# Substitutions in a minibinder against a Cyanovirin-N domain protein

The target is a Cyanovirin-N domain-containing protein from Ceratobasidium theobromae, possibly a single domain of it. Its site combines strands, loops and helical residues, with aromatic, polar and charged side chains.

Target sequence: MSFSRTSRNISLNGSTLRAECQRRDGSWGSWSEINTNNFLGNIDGEFQWGDANWTLTARSPSLSGSVLTATLQRRDQSWAPPTSIDLDENIANIDGTLTYQVSLQYDWRKV

Starting binder, 63 residues: NLLRELISKLQMFIQRYINHQKYRARFKKEGKYSPETDALDEAKSQQTLQQIEETYEKVLAAA

Predicted structure:
């Protein structure tokens, strides 16, 4: 499941992803925020779902659509090249609310 | 609702636990293992466990 196809005015401020999300009945007006530091982290210079606090070792974050790009610090304190992760992988719009969904290596909810 | 919230936090704890075991093994194999970094990774799991306990207390208070 995803959020970007049913959301508009998507922005990221620090760790906070904000969007106007379409409700299940098709209506608009539901603004939602989600704190990505609660479920996204940096492991050795790579984004990692199910981790935490990615912003603490990140530089120059930017968002293009649902794709987050940043420079992440490796465990040896060097900086990796800019890398990206698609937030649609594990963030969904559930009836107007941005919701983190655990990806357990299969897509039983994509239908 | 509080039950859905509790289930979500449990899923996050399981994910962090699984990830931590995977990274610990990888870093040991690659010669990158550090007790200090491993402790920080463990703290992420403990933080999630604390959030589960707090949510559980809210469920009890609502009963």
């Amino acid at each position: 499941m995803s959020f970007s196809r049913t959301s508009r005015n998507i922005s990221l401020n620090g760790s906070t992803l904000r969007a106007e999300c379409q409700r299940r009945d098709g209506s608009w007006g539901s603004w939602s925020e989600i704190n990505t530091n609660n479920f996204l982290g940096n492991i050795d210079g790579e984004f990692q779902w199910g981790d935490a606090n990615w912003t603490l070792t990140a530089r120059s974050p930017s968002l293009s659509g649902s794709v987050l790009t940043a420079t992440l610090q490796r465990r040896d304190q060097s900086w990796a090249p800019p890398t990206s992760i698609d937030l649609d992988e594990n963030i969904a719009n559930i009836d107007g609310t941005l919701t983190y969904q655990v990806s357990l290596q299969y897509d039983w909810r994509k239908v | 609702n509080l039950l859905r919230e509790l289930i979500s936090k449990l899923q996050m704890f399981i994910q962090r636990y699984i990830n931590h075991q995977k990274y610990r093994a990888r870093f040991k194999k690659e010669g990158k293992y550090s007790p200090e970094t491993d402790a920080l990774d463990e703290a992420k799991s403990q933080q999630t466990l604390q959030q589960i306990e707090e949510t559980y207390e809210k469920v009890l208070a609502a009963a």

The consequences of each substitution are inferred from predicted structures, so structures and outcomes alike are computed rather than measured. Each candidate is made from, and compared with, the best design so far, called the reference. Substituted residues always belong to the binder.

## Tyr23 to Arg

Q: Is Tyr23 to Arg predicted to give stronger binding than the reference?

A: No, predicted binding weakens. An aromatic ring in helix 1 becomes a flexible positive side chain, but neither design has a reliable placement on the target, so contacts cannot explain the result.

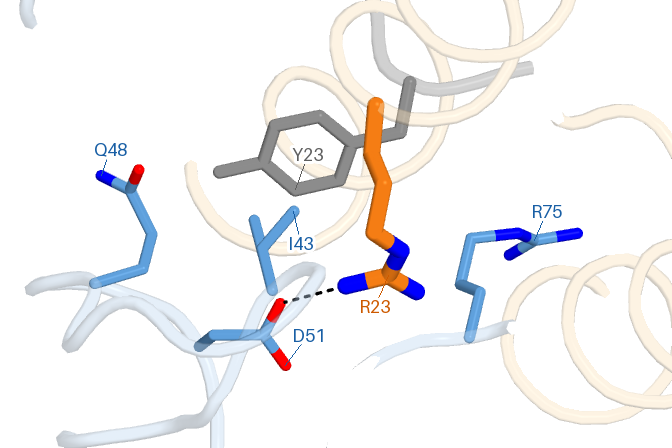
Tyr23 to Arg, with the old side chain gray, the new one orange, and target Ile43, Gln48, Asp51 and Arg75 blue. In every panel, a dashed line is a polar contact in that particular model; a bond that most other predictions lack is treated as absent in the text.

## Asn19 to Tyr, Lys32 to Arg

Q: Would Asn19 to Tyr with Lys32 to Arg bind more weakly than the reference, or more strongly?

A: More weakly, the model predicts. Helix 1 gains a ring and the loop keeps its positive charge, but the binder's placement remains uncertain.

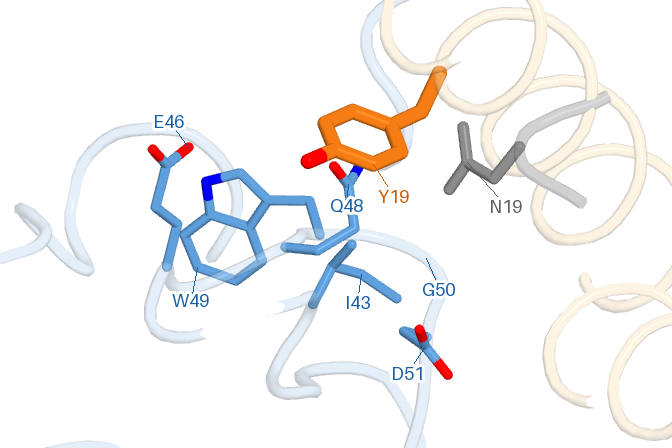
Asn19 to Tyr, with target residues including Gln48, Trp49 and Gly50.

## Lys22 to Ala, Lys32 to Arg

Q: Would Lys22 to Ala with Lys32 to Arg likely compromise the binder's hold?

A: Yes, the predicted hold loosens. Helix 1 loses a charge while the loop keeps one, and there are no dependable contacts to interpret.

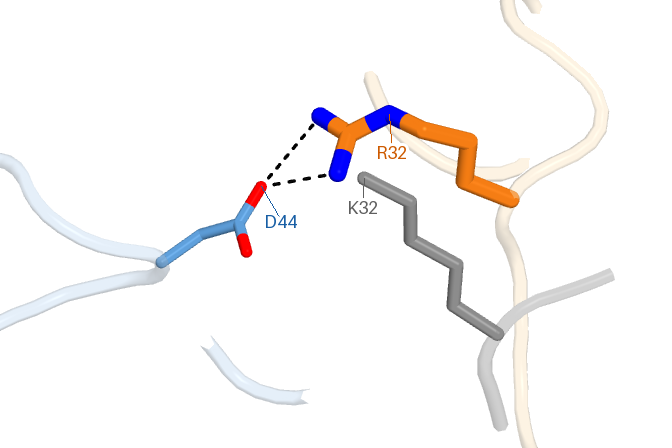
Lys32 to Arg, with target Asp44.

## Phe27 to Gln

Q: Does Phe27 to Gln strengthen predicted binding?

A: No, it weakens it. A polar amide replaces a hydrophobic ring in helix 1, with the binding geometry still unresolved.

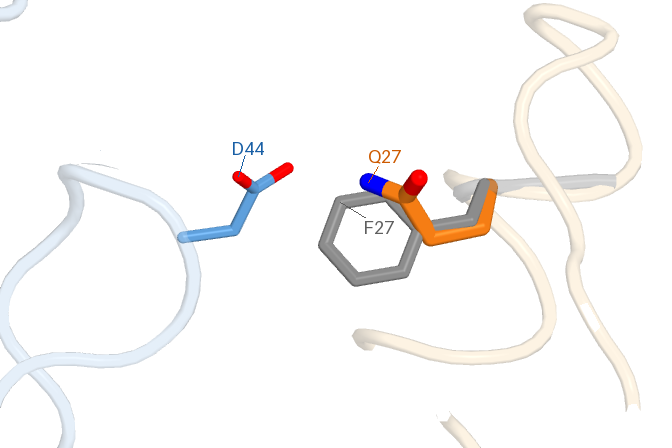
Phe27 to Gln, with target Asp44 and the old binder overlaid on the new pose.

## Asp41 to Phe

Q: Would the Asp41 to Phe candidate bind more weakly or more strongly?

A: More weakly, by prediction. Helix 2 trades a negative charge for a ring, and no trustworthy pose shows why that matters.

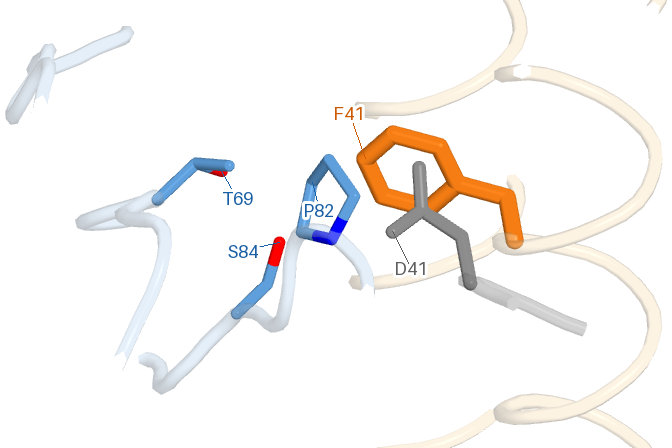
Asp41 to Phe, with target Thr69, Pro82 and Ser84 and the old binder overlaid on the new pose.

## Arg16 to Tyr, Lys32 to Tyr

Q: Are Arg16 to Tyr and Lys32 to Tyr expected to compromise the hold?

A: Yes, they probably loosen it. Rings replace positive charges in helix 1 and the loop, again without a settled pose. The starting design remains the reference.

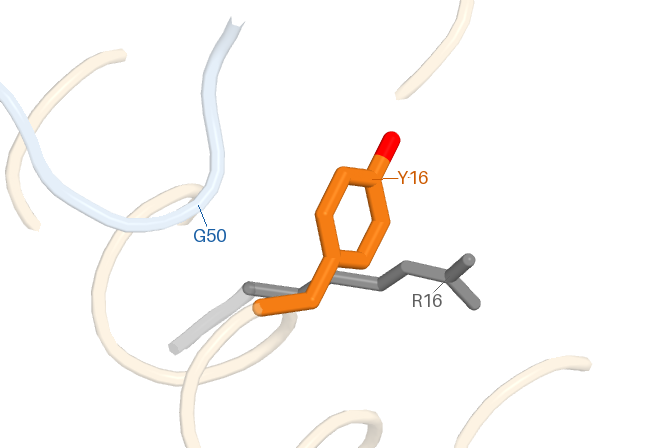
Arg16 to Tyr, with target Gly50 and the old binder overlaid on the new pose.

## Arg4 to Pro, Leu40 to Trp

Q: Do Arg4 to Pro and Leu40 to Trp bring about stronger predicted binding?

A: Yes, far stronger, and this candidate becomes the reference. The binder now takes a defined position, yet neither Pro4, early in helix 1, nor Trp40, in helix 2, touches the target consistently. Rigid proline and bulky tryptophan might influence the binder's own shape, but contacts do not explain the gain, and neither can be credited alone.

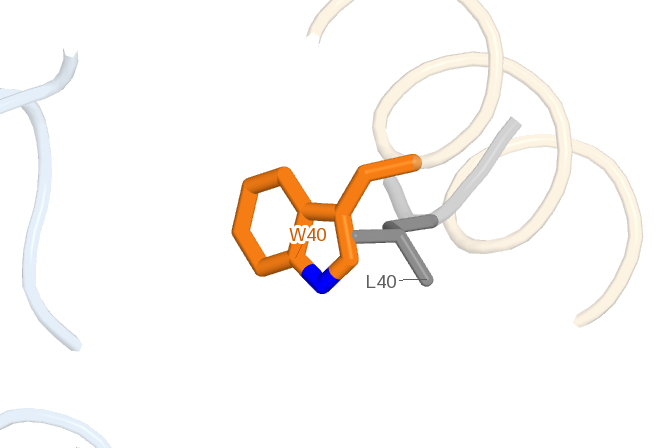
Leu40 to Trp, with no target residue near enough to draw.

## Asn19 to Tyr

Q: Would Asn19 to Tyr alone bind more weakly than this reference, or more strongly?

A: More weakly, in the model. In helix 1, Asn19's hydrogen bond to target Tyr106 gives way to ring packing on the same residue. Binder Thr37 gains contact with target Arg75, but binder His20 loses its hydrogen bond to target Asp51. In this setting, the new packing apparently fails to repay the lost polar contacts.

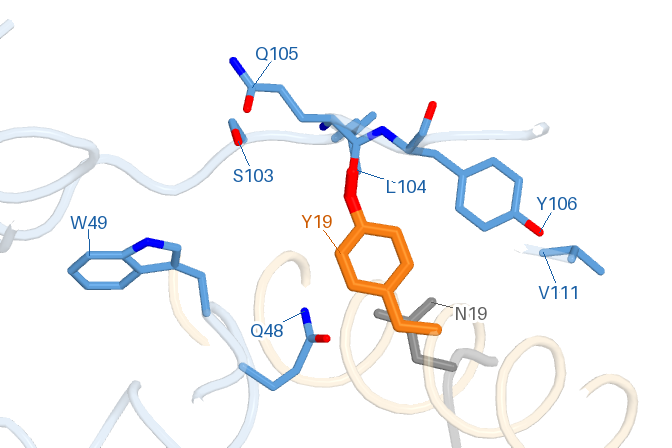
Asn19 to Tyr, with target residues including Gln48, Trp49 and Tyr106.

## Phe27 to Val, Asp41 to Ser

Q: Would Phe27 to Val with Asp41 to Ser likely compromise the hold?

A: Yes, the predicted hold is far weaker. In the reference, Phe27 of helix 1 rests against target Ile43, Asp44 and Arg75, while Asp41 of helix 2 forms a salt bridge with that arginine. Neither smaller replacement keeps a lasting contact.

The binder shifts, gaining packing on target Val102 and Trp108, while its Arg16 loses two hydrogen bonds to the target backbone. Losing both ring and charge plausibly frees one end of the interface.

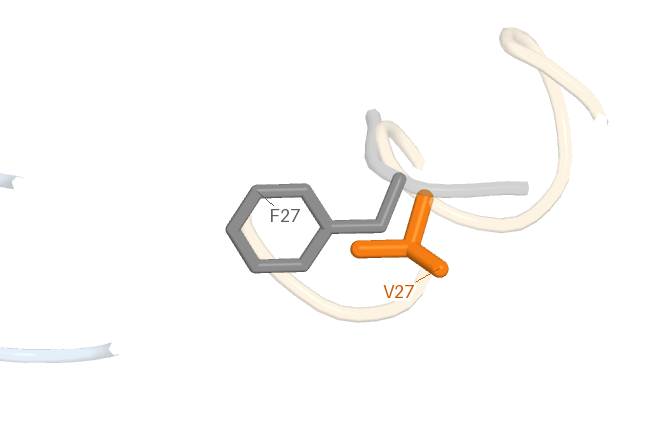
Phe27 to Val, with the old binder overlaid on the new pose and no target residue close enough to draw.

## Ser8 to Asp, Asn19 to Leu

Q: Are Ser8 to Asp and Asn19 to Leu predicted to strengthen binding?

A: No, predicted binding weakens sharply, and the pose becomes unreliable. In the reference's helix 1, Ser8 touches target Val102 and Asn19 hydrogen-bonds to target Tyr106. Aspartate may be unwelcome beside a hydrophobic valine, and leucine's side chain cannot hydrogen-bond. Either could be responsible.

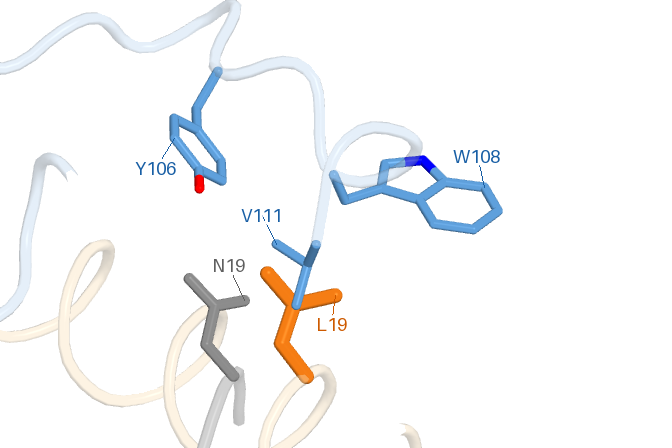
Asn19 to Leu, laid onto the earlier pose, with target Tyr106, Trp108 and Val111.

## Ser45 to Asp

Q: Would the Ser45 to Asp candidate bind more weakly or more strongly?

A: More strongly, by prediction, so it becomes the reference. Neither side chain at this helix 2 position makes steady contact with the target. Elsewhere, binder Met12 gains hydrophobic packing on target Phe39, while binder Gln15 leaves target Tyr106 and binder His20 loses its hydrogen bond to target Asp51. The added charge seems to act indirectly, in a way these contacts leave unexplained.

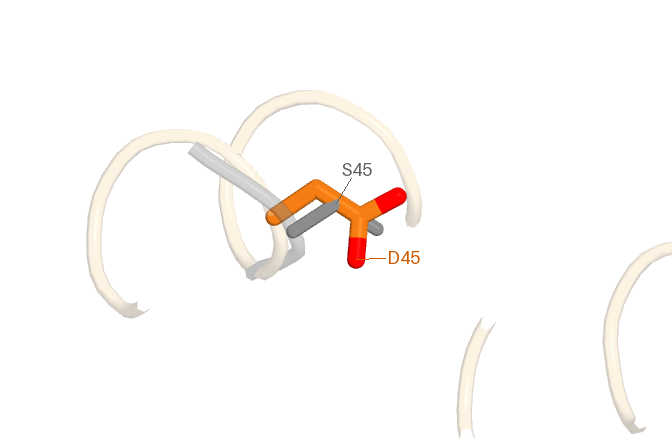
Ser45 to Asp, with no target residue within drawing range.

## Phe27 to Glu, Asp41 to Gln

Q: Would Phe27 to Glu with Asp41 to Gln be expected to compromise the hold?

A: Yes, severely, and no convincing pose remains. Helix 1 loses the ring lying against target Ile43, Asp44 and Arg75, and helix 2 loses the charge paired with Arg75. Glutamate might also repel target Asp44, though the two substitutions cannot be separated.

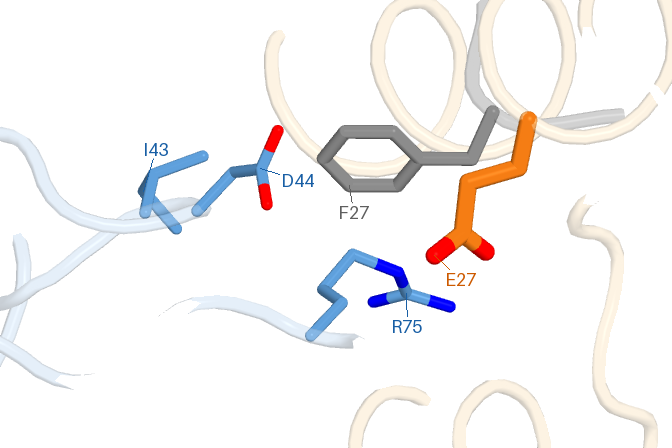
Phe27 to Glu, laid onto the earlier pose, with target Ile43, Asp44 and Arg75.

## Asn19 to Tyr, Lys32 to Arg

Q: With Pro4, Trp40 and Asp45 in the binder, do Asn19 to Tyr and Lys32 to Arg strengthen predicted binding?

A: Yes, greatly, and both carry forward into the new reference. Asn19 in helix 1 has no stable partner by this stage, whereas Tyr19 packs against target Trp49 and Tyr106. In the loop, Lys32 pairs only with target Asp44. Arg32, with its broader charged group, bridges both Asp44 and Glu46 and hydrogen-bonds to the Asp44 backbone.

The pose shifts, bringing binder Gln15 against target Trp49 and Gly50, while a few contacts lapse, including binder Phe27 with target Arg75. The same pair fares worse in the starting design, as does Tyr19 alone in an earlier reference, so the benefit appears to depend on the surrounding sequence.

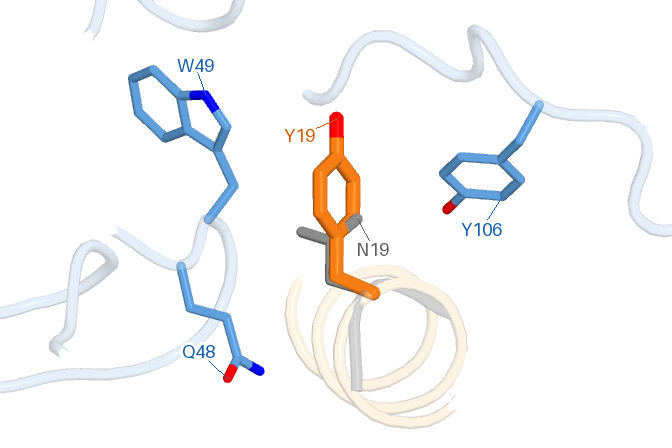
Asn19 to Tyr, with target Gln48, Trp49 and Tyr106 and the old binder overlaid on the new pose.

## Ser8 to Val, Phe27 to Asn

Q: Would Ser8 to Val with Phe27 to Asn bind more weakly or more strongly?

A: More weakly, the model suggests. In helix 1, Val8 packs against target Tyr100, which serine only grazes, but Asn27 gives up phenylalanine's contacts with target Ile43 and Asp44. Binder Arg16 also loses its salt bridge to target Asp51. These losses probably outweigh the added packing.

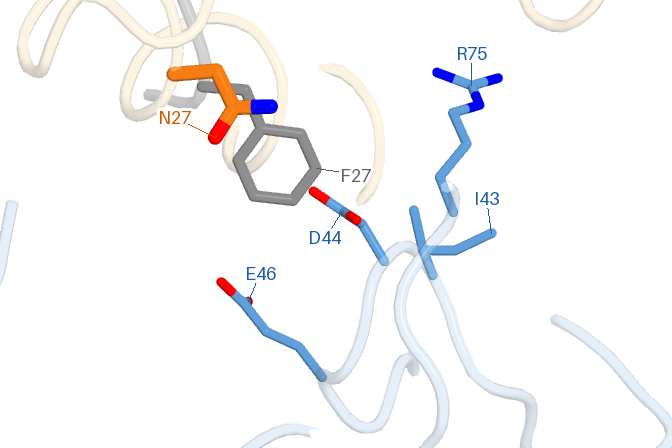
Phe27 to Asn, with target Ile43, Asp44, Glu46 and Arg75.

## Gln15 to Met, Arg16 to Lys

Q: Would Gln15 to Met with Arg16 to Lys likely compromise the hold?

A: Yes, the predicted hold weakens greatly and the placement becomes uncertain. Both sit midway along helix 1. Gln15 hydrogen-bonds to target Asn90, Tyr100 and the Gly50 backbone, while Arg16 bonds to that backbone and pairs with target Asp51. Methionine lacks the amide, and lysine keeps the charge with fewer hydrogen-bonding options, so this network probably depends on one or both original side chains.

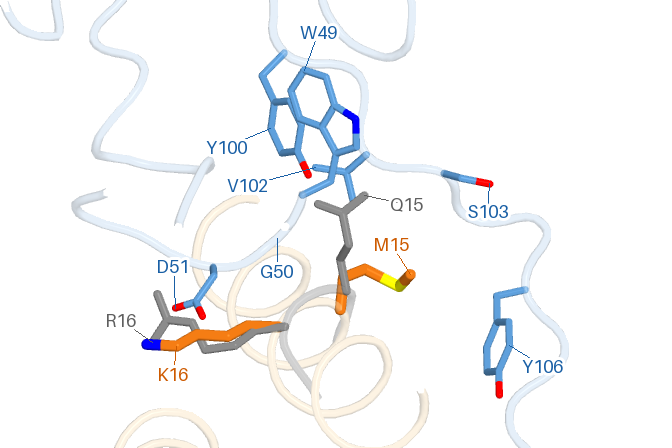
Gln15 to Met and Arg16 to Lys, with target residues including Trp49, Gly50, Asp51 and Tyr100.

## Ile18 to Tyr, Phe27 to Tyr

Q: Do Ile18 to Tyr and Phe27 to Tyr bring about stronger predicted binding?

A: No, it is far weaker. In helix 1, Ile18 only brushes target Trp108, and Tyr18 packs on target Tyr106. Tyr27, however, loses phenylalanine's packing on target Ile43 and just skims Asp44 and Arg75. Binder Arg16 loses its salt bridge to target Asp51, and binder His20 leaves target Gln48. Either added ring bulk at 18 or the hydroxyl at 27 may disturb the fit.

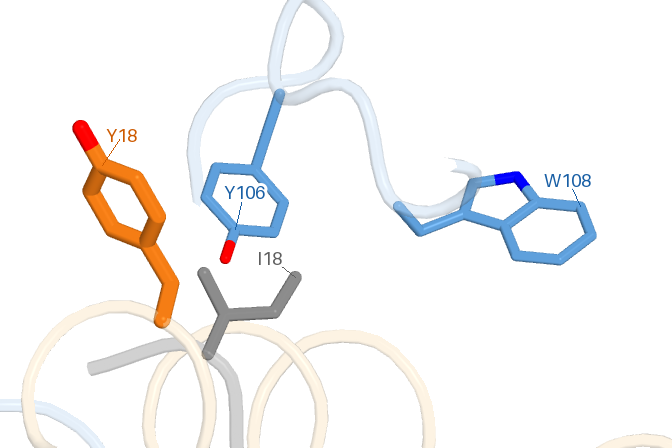
Ile18 to Tyr, with target Tyr106 and Trp108.

## What the target wants from a binder

The best design carries Arg4 to Pro, Asn19 to Tyr, Lys32 to Arg, Leu40 to Trp and Ser45 to Asp. It has a confidently modelled interface and is predicted to bind far better than the start.

Final sequence: NLLPELISKLQMFIQRYIYHQKYRARFKKEGRYSPETDAWDEAKDQQTLQQIEETYEKVLAAA

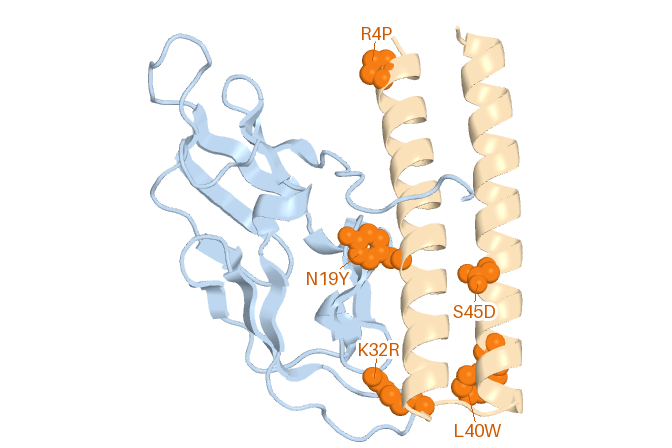
The whole final complex, with the target pale blue, the binder pale orange and side chains that differ from the start as orange spheres.

The predictions favor an interface carried mainly by helix 1. At its center, binder Gln15 and Arg16 supply an amide and a positive group for hydrogen bonds around target Gly50 and a salt bridge to Asp51. Hydrophobic binder Met12 covers target Phe39 and Tyr100. Binder rings provide further packing: Tyr19, in the final context, on target Trp49 and Tyr106; Tyr23 on target Ile43, Glu46 and Gln48; and Phe27 on target Ile43 and Asp44.

They also favor complementary charges around this core. Binder Arg26 and Arg32 meet the acidic patch of target Asp44 and Glu46, binder Lys44 meets target Asp51, and binder Asp41 meets target Arg75. Pro4, Trp40 and Asp45 are worth keeping, although any contribution appears indirect.

The predictions discourage replacing Phe27, removing the charge at binder position 41, or changing Gln15 and Arg16 together. Every such candidate fares worse, though most carry two substitutions, which leaves each residue's share uncertain.